A binder to this site on the PhoU domain-containing protein from Synergistaceae bacterium faces a mixed chemical problem. The surface is largely helical, with acidic and basic side chains crowded together beside nonpolar patches, so a charge that suits one neighbor may repel the next. All structures and outcomes described here were computed, not measured.

The target sequence was: MNGVGDIERIGDHAQNLIELYDYKRENGVVFSPLARGEFEDMFRTVERAVCLSLESFAEEDPAKAHEVIDVLEEEIDSKEQSMRKSHIERLNHGECNPQSGVIFIDILSNMERIGDHAHNFAFIALDIAKLHA

The starting antibody Fv was: VH: EVQLQQSGAELARPGASVKLSCKASGYNFDLQIMQWVKQRPGQGLEWIGAINPVLDIRRYIQNFKGKATLTADKSSSTAYMQLSSLASEDSAVYYCARIDLASKRYGMDYWGQGTSVTVSS VL: DIVMTQSPASLSMAIGEKVTIRCITSTDIANEINWYQQKPGEPPKLLISEARYLQPGVPSRFSSSGYGTDFVFTIENMLSEDVADYYCLQDFSDDKTFGGGTKLEIK

The two are predicted to dock like this:
């Protein structure tokens, strides 16, 4: 077990996010200020999870791995669940444009997947640190 | 309740084309990414491709590029797959299946009953 | 394409025995594997996603483990209703691929 798959998927999901934002711009899809704020907050949390997971591996630092596993994963999960639930309800009730709604959900899913892979990588970093101890 | 109702069996000659349909009900079609899977008699499952009907995005595995064409009609909640230049190896059961964008974890959780295509030589 | 090598191709087990099915991948797919059950004359049914999450209504005697390239699917205490074909599927790449399948029968 070496985490190469998790790093590759993080890259794949990041590429998907770029393509979704390009699609959004090309089609004139604009998110509300509330939605933009939620995604900015989610992105910062996900970015921190990725950075700490990589640092925990490179530095063999269990504290950074535990922050990803015990704090950031829960935060990402909570944000994702809340945003997904409320947005799906609006889409199902016809309260938002279907194109905007599907793009919103796709972006959210890709961010959550990046978080999942950062979490998996942090566990690998912990396991390696234990083997070297 | 999500249901995927597929069109009836097809009998075709070599070189012909067939168009299979998959009608979704019981859920918001805009939240579903429709998948297509092939299964030859006594053989395993083979993923063909997928269509996102809202974003009008299609993906095909290499072996089916040029063979399969995926479309969707949102007004009827129906996905379609056209198979062209039929040959004996295209004789199979073809399934549609959905991936639900509302689900946290993606998987093909609902499947149609399958459509049998027979290409007579 | 990511190659999924599933073994065994067929397996005969007695009621109550433990069933083990293995899937080996040509490249590291992390935990991005799903498991499907297909009974005769029926479409496949999703049992497990992302190597460990049971779908709603799937009994706890079904489980999966593994990471990277080596994955195992397990049925504890086989029942007669578990007679089916089983398939692994990688969802790591956008081009999904299935394993060759395992036919599970009662001894």
């Amino acid at each position: 077990m070496n985490g190469v798959g998790d790093i590759e998927r993080i890259g794949d999901h990041a590429q998907n996010l770029i393509e979704l934002y390009d699609y959004k711009r090309e089609n004139g899809v604009v998110f509300s200020p509330l939605a933009r704020g939620e995604f900015e907050d989610m992105f910062r949390t996900v970015e921190r999870a990725v950075c700490l997971s990589l640092e925990s591996f490179a530095e063999e630092d269990p504290a950074k791995a535990h922050e990803v596993i015990d704090v950031l994963e829960e935060e990402i999960d909570s944000k994702e669940q809340s945003m997904r639930k409320s947005h799906i309800e609006r889409l199902n009730h016809g309260e938002c444009n279907p194109q905007s709604g599907v793009i919103f959900i796709d972006i959210l899913s890709n961010m959550e997947r990046i978080g999942d892979h950062a979490h998996n990588f942090a566990f690998i970093a912990l396991d390696i640190a234990k083997l070297h101890a | 309740e999500v249901q995927l109702q597929q069109s009836g069996a097809e009998l075709a000659r070599p070189g012909a084309s067939v168009k299979l349909s998959c009608k979704a009900s019981g859920y918001n079609f805009d939240l579903q990414i429709m998948q297509w899977v092939k299964q030859r008699p006594g053989q395993g499952l083979e993923w063909i491709g997928a269509i996102n009907p809202v974003l009008d995005i299609r993906r095909y595995i290499q072996n089916f590029k040029g063979k399969a064409t995926l479309t969707a009609d949102k007004s009827s909640s129906t996905a379609y797959m056209q198979l062209s230049s039929l040959a004996s190896e295209d004789s199979a059961v073809y399934y549609c299946a959905r991936i639900d964008l509302a689900s946290k974890r993606y998987g093909m959780d609902y499947w149609g009953q399958g459509t049998s295509v027979t290409v007579s030589s | 394409d990511i190659v999924m090598t599933q073994s065994p191709a067929s397996l005969s087990m007695a009621i109550g025995e433990k069933v083990t099915i293995r899937c080996i991948t040509s490249t590291d797919i992390a935990n991005e594997i799903n498991w499907y059950q297909q009974k005769p004359g029926e479409p496949p049914k999703l049992l497990i996603s992302e190597a460990r999450y049971l779908q709603p209504g799937v009994p706890s005697r079904f489980s999966s483990s593994g990471y990277g390239t080596d994955f195992v699917f397990t049925i504890e205490n086989m029942l007669s209703e578990d007679v089916a074909d089983y398939y692994c599927l990688q969802d790591f790449s956008d081009d999904k691929t299935f394993g060759g399948g395992t036919k599970l029968e009662i001894k």

Residues are numbered sequentially along each chain rather than by an antibody scheme. Binder residues are marked VH or VL, and unmarked residues belong to the target. Each variant was built on the running best, initially the starting Fv, and compared with it.

The first variant had histidine in place of VH Asn52, which grazed Val102 from CDR-H2, and glycine in place of VL Ala30, which lay lightly against Asp6 and His117 from CDR-L1. It was expected to be a much weaker binder and could not be placed reliably on the target. A bulkier ring or a more flexible loop might have been responsible, but such faint original contacts explained little.

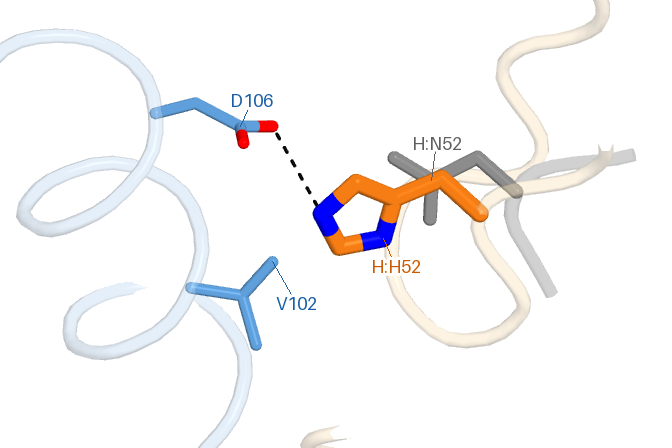
Histidine in place of VH Asn52 near Val102 and Asp106, with the old side chain gray, the new one orange and target residues blue. The close-ups each come from a single predicted structure, whose polar contacts are dashed; the description keeps to bonds found in a majority of the models.

Phenylalanine in place of VH Tyr106 altered a CDR-H3 residue that packed against Ser109 and hydrogen-bonded to it. Predicted affinity was essentially unchanged, and tyrosine stayed. The new ring kept the packing without the hydrogen bond, suggesting that the hydroxyl contributed little.

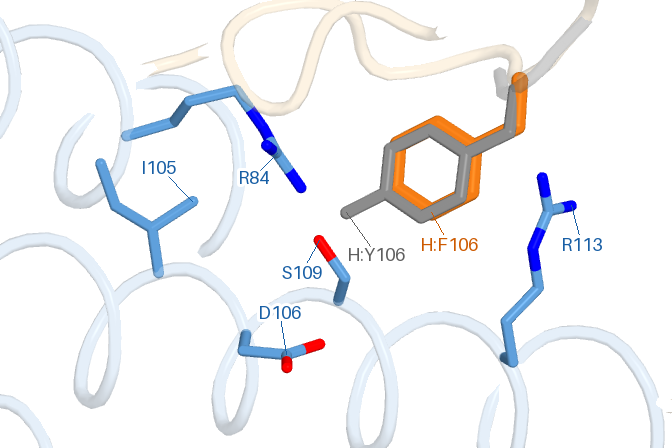
Phenylalanine in place of VH Tyr106, with Arg84, Ile105, Asp106, Ser109 and Arg113.

The next variant combined glutamine in place of VH Leu31 with serine in place of VL Phe92. The leucine, in CDR-H1, rested on Ile88 and Leu91. The phenylalanine, in CDR-L3, lay against Gly5, Glu8 and Arg9 and made a backbone hydrogen bond with Arg9. The pair was predicted to impair binding severely, and no dependable bound structure emerged. Putting polar groups where nonpolar ones had packed was a plausible cause, though neither edit could be singled out.

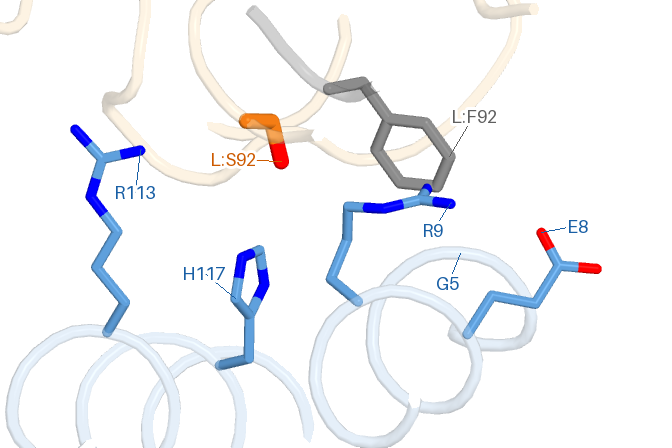
Serine in place of VL Phe92, with Gly5, Glu8, Arg9, Arg113 and His117.

Glutamine in place of VH Ile33 changed a CDR-H1 residue with no persistent target contact. The edit was expected to leave affinity about the same and was not kept. Glutamine also stayed clear of the target, which probably explained the tolerance.

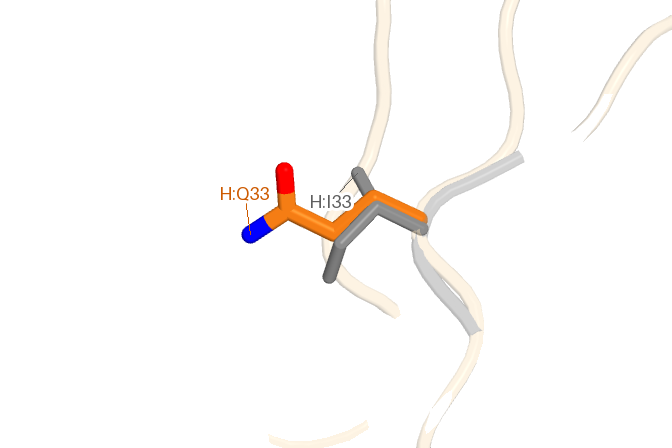
Glutamine in place of VH Ile33, with no target residue near enough to be drawn.

Arginine in place of VH Tyr106, the partner of Ser109, was then paired with alanine in place of VL Phe92, the ring against Gly5, Glu8 and Arg9. This variant was predicted to stabilize the complex and became the running best. The alanine packed only against Arg9, while the arginine sat near the like charge of Arg113. These contacts did not account for the gain, and the credit could not be divided.

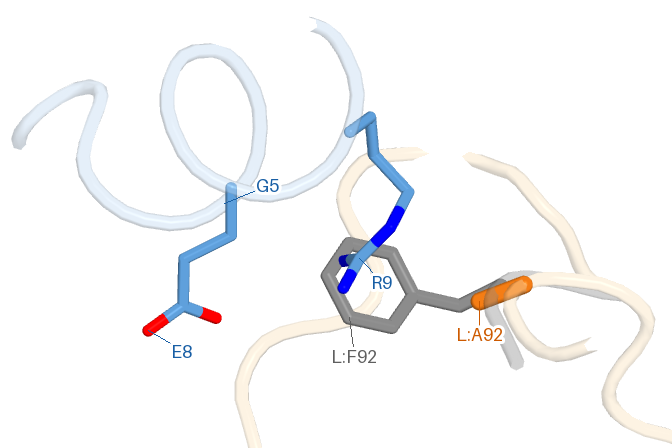
Alanine in place of VL Phe92, with Gly5, Glu8 and Arg9.

Alanine in place of VH Ser103 removed a hydroxyl from a CDR-H3 residue that only brushed Arg84. Predicted affinity rose, and the edit was carried forward. Alanine touched Arg84 just as lightly, so no new contact explained the result. It may have favored a suitable loop shape or spared the cost of desolvating a hydroxyl.

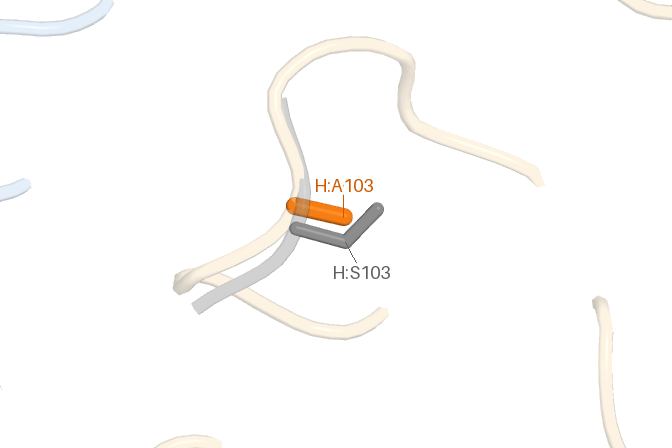
Alanine in place of VH Ser103, with no target residue near enough to be drawn.

Serine in place of VH Ala103, beside Arg84, came next with phenylalanine in place of VL Ala92, which by then both packed against Arg9 and made a backbone hydrogen bond with it. Restoring these starting residues was expected to reduce affinity, so both alanines stayed. The ring regained Gly5 and Glu8, and VL Glu32 gained a salt bridge with Arg9, but VL Asp28 lost its backbone hydrogen bond with Arg9. Given the preceding variant, serine probably contributed to the decline, leaving the ring's own effect uncertain.

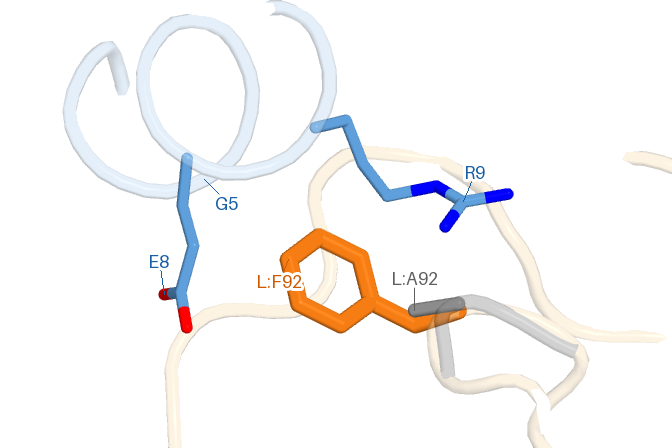
Phenylalanine in place of VL Ala92, with Gly5, Glu8 and Arg9.

Another variant had lysine in place of VH Arg105, which skimmed Arg113 from CDR-H3, and glutamate in place of VL Asp94, which skimmed Asn16 from CDR-L3. It was expected to bind about as well as the running best, which stood. The lysine made no lasting contact, the glutamate approached the like-charged Glu19, and VL Ala92 lost its hydrogen bond with Arg9. Preserving charge at lightly engaged positions apparently mattered little either way.

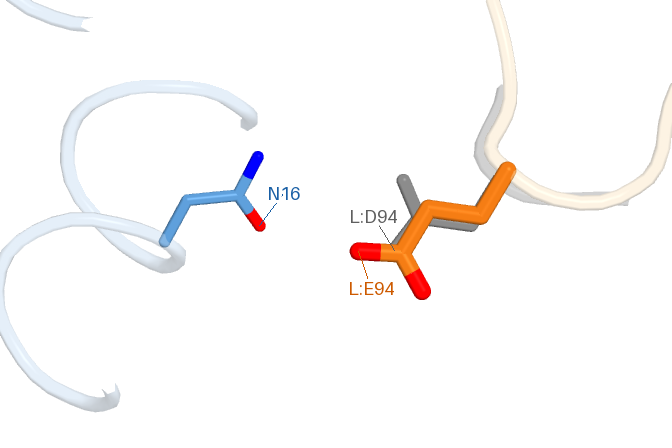
Glutamate in place of VL Asp94, with Asn16.

Glutamine in place of VH Asn28, a CDR-H1 residue hydrogen-bonded to Asn92, accompanied methionine in place of VH Ile57, which packed against Tyr23 from CDR-H2. Predicted affinity fell, and neither was kept. Methionine maintained the packing, but glutamine merely grazed Leu91 and Asn92. Its extra methylene may have carried the amide out of hydrogen-bonding position, although a cost from methionine could not be excluded.

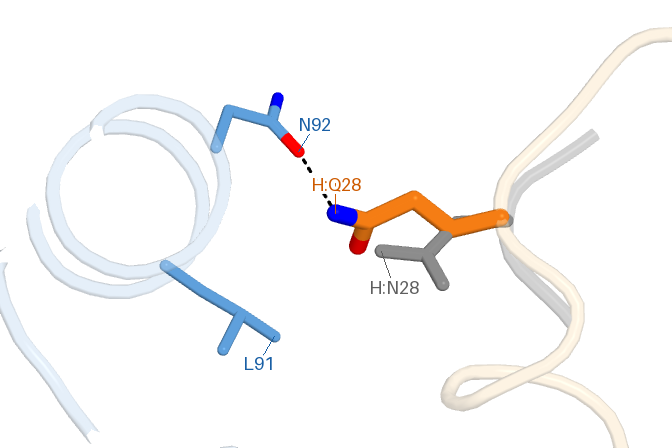
Glutamine in place of VH Asn28, with Leu91 and Asn92.

Valine in place of VH Asp30 was tried with glutamine in place of VL Asp28. The VH aspartate lightly touched Pro98 and Val102, while the VL aspartate, in CDR-L1, packed against Gly5, hydrogen-bonded to its backbone and made a backbone hydrogen bond with Arg9. The pair was predicted to destabilize the complex greatly and was dropped. Valine only brushed Val102, and glutamine lost the hydrogen bond to Gly5. Packing of VH Ile57 on Tyr23 and VL Glu32 on Arg9 also disappeared. A short carboxylate suits the exposed backbone NH groups near a helix start, so its removal beside Gly5 was a likely cause.

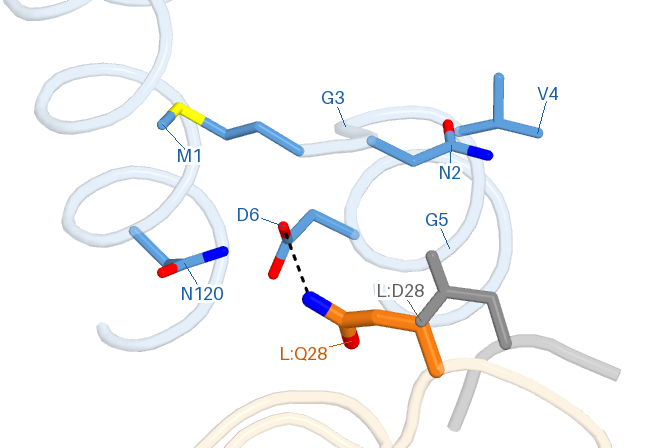
Glutamine in place of VL Asp28, with Met1 through Asp6 and Asn120.

The following variant had alanine in place of VL Asn31, in marginal contact with His117 and Asn120, and threonine in place of VL Asp94, in marginal contact with Asn16. It was expected to be a far weaker binder and was set aside. Neither new residue held a target contact. Framework residue VL Tyr67 gained packing on Asn120, but VL Glu32 no longer packed against Arg9 or His117, and VL Ala92 lost its hydrogen bond with Arg9. The original polar residues may have helped to position their neighbors.

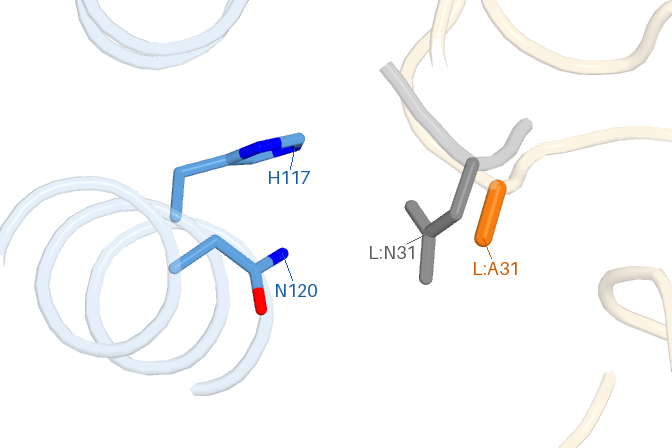
Alanine in place of VL Asn31, with His117 and Asn120.

Lysine in place of VH Leu55 was combined with proline in place of VL Ala92, the neighbor of Arg9. The leucine, in CDR-H2, packed against Tyr23, Val102 and Ile103 and made a backbone hydrogen bond with Tyr23. Predicted affinity fell sharply, leaving the running best in place. Lysine formed a salt bridge with Asp106 but otherwise kept only the Tyr23 packing. Proline still packed against Arg9 but lost the backbone hydrogen bond, perhaps because its ring constrained the loop. Either set of losses could have outweighed the new ion pair.

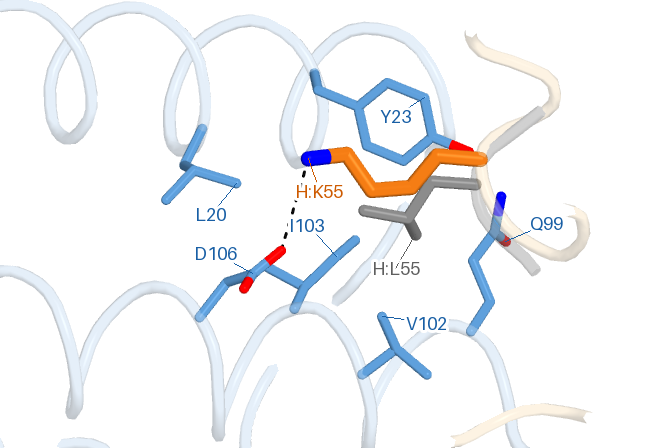
Lysine in place of VH Leu55, with Leu20, Tyr23, Gln99, Val102, Ile103 and Asp106.

Glutamate in place of VL Asp94, at the edge of Asn16, was then tested alone. It was predicted to have little effect on binding, and aspartate stayed. The longer acid again approached Glu19 without apparent penalty, which suggested that the earlier lysine in place of VH Arg105 had also been roughly neutral.

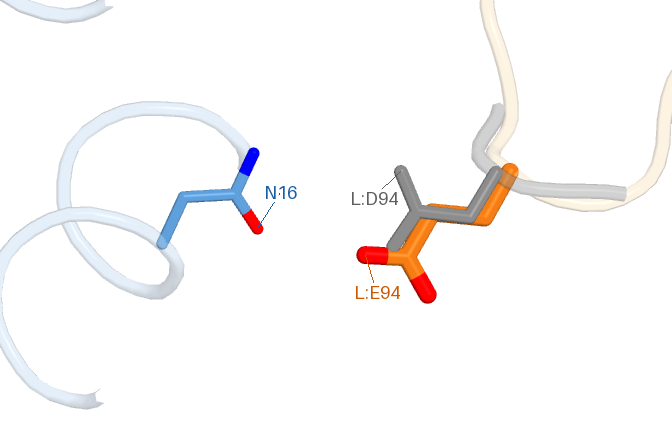
Glutamate in place of VL Asp94 as a single edit, with Asn16.

Arginine in place of VH Leu55, which lay against Tyr23, Val102 and Ile103, was joined by leucine in place of VH Gly107, a CDR-H3 residue without a stable target contact. The pair was expected to enhance affinity and became the running best. Like lysine, arginine formed a salt bridge with Asp106, but it also preserved the Val102 packing and the backbone hydrogen bond with Tyr23. Elsewhere, VH Asp30 packed against Pro98 and VH Lys104 against Glu112, while VH Ile57 left Tyr23. Adding an ion pair while retaining most of the packing plausibly helped. The new leucine made no steady target contact but might have contributed by stiffening its loop.

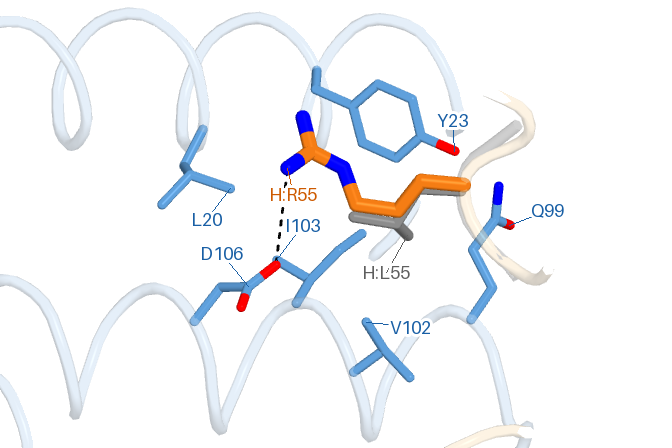
Arginine in place of VH Leu55, with Leu20, Tyr23, Gln99, Val102, Ile103 and Asp106.

Isoleucine in place of VH Asp30 changed the residue now resting on Pro98. Predicted affinity held roughly steady, and the edit was not adopted. Isoleucine packed against Pro98 too, so this contact seemed to need no charge. That tolerance pointed further toward VL Asp28 as the sensitive position in the earlier pair, although valine was never tested alone.

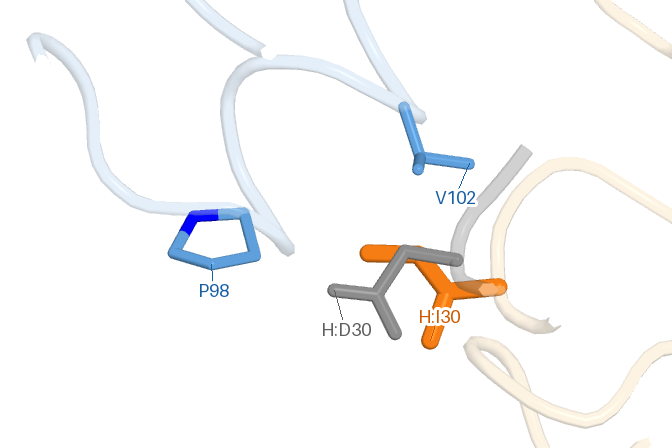
Isoleucine in place of VH Asp30, with Pro98 and Val102.

The best design overall carried VH Arg55, VH Ala103, VH Arg106, VH Leu107 and VL Ala92. It was expected to be a much stronger binder than the starting Fv, and its interface was modelled with confidence.

Its sequence was: VH: EVQLQQSGAELARPGASVKLSCKASGYNFDLQIMQWVKQRPGQGLEWIGAINPVRDIRRYIQNFKGKATLTADKSSSTAYMQLSSLASEDSAVYYCARIDLAAKRRLMDYWGQGTSVTVSS VL: DIVMTQSPASLSMAIGEKVTIRCITSTDIANEINWYQQKPGEPPKLLISEARYLQPGVPSRFSSSGYGTDFVFTIENMLSEDVADYYCLQDASDDKTFGGGTKLEIK

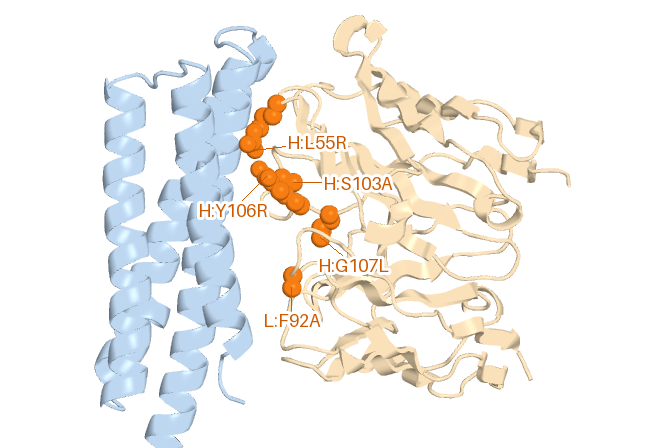
The whole final complex, with the target pale blue, the binder pale orange and side chains that differ from the start as orange spheres.

Taken together, the predictions favored long basic side chains facing the target's acids. In the final model, VH Arg55 and VH Arg106 paired with Asp106, the latter also hydrogen-bonding to Ser109. VH Lys104 paired with Asp77, and VH Arg105 with Glu112 and Asp116, though lysine had seemed tolerable there in an earlier background. VL supplied the opposite charge, with VL Glu32 and VL Glu50 meeting Arg113. Nonpolar packing came from VH Leu31 on Ile88 and Leu91 and from VH Val54 on Pro98, Gln99 and Val102, while backbone hydrogen bonds tied VH Leu101 and VH Ala102 to Arg84.

The predictions also favored alanine at VH position 103 and, on evidence from paired edits, alanine at VL position 92 and short polar side chains at VH Asn28, VL Asp28 and VL Asn31. VH positions 30 and 33 accepted the single edits tried, as did VL position 94 when it stayed acidic. The designs they disfavored mostly broke hydrogen bonds to Gly5 or Asn92, made the partner of Ile88 polar, loosened contacts with Arg9 and His117, or gained a salt bridge while giving up the surrounding packing.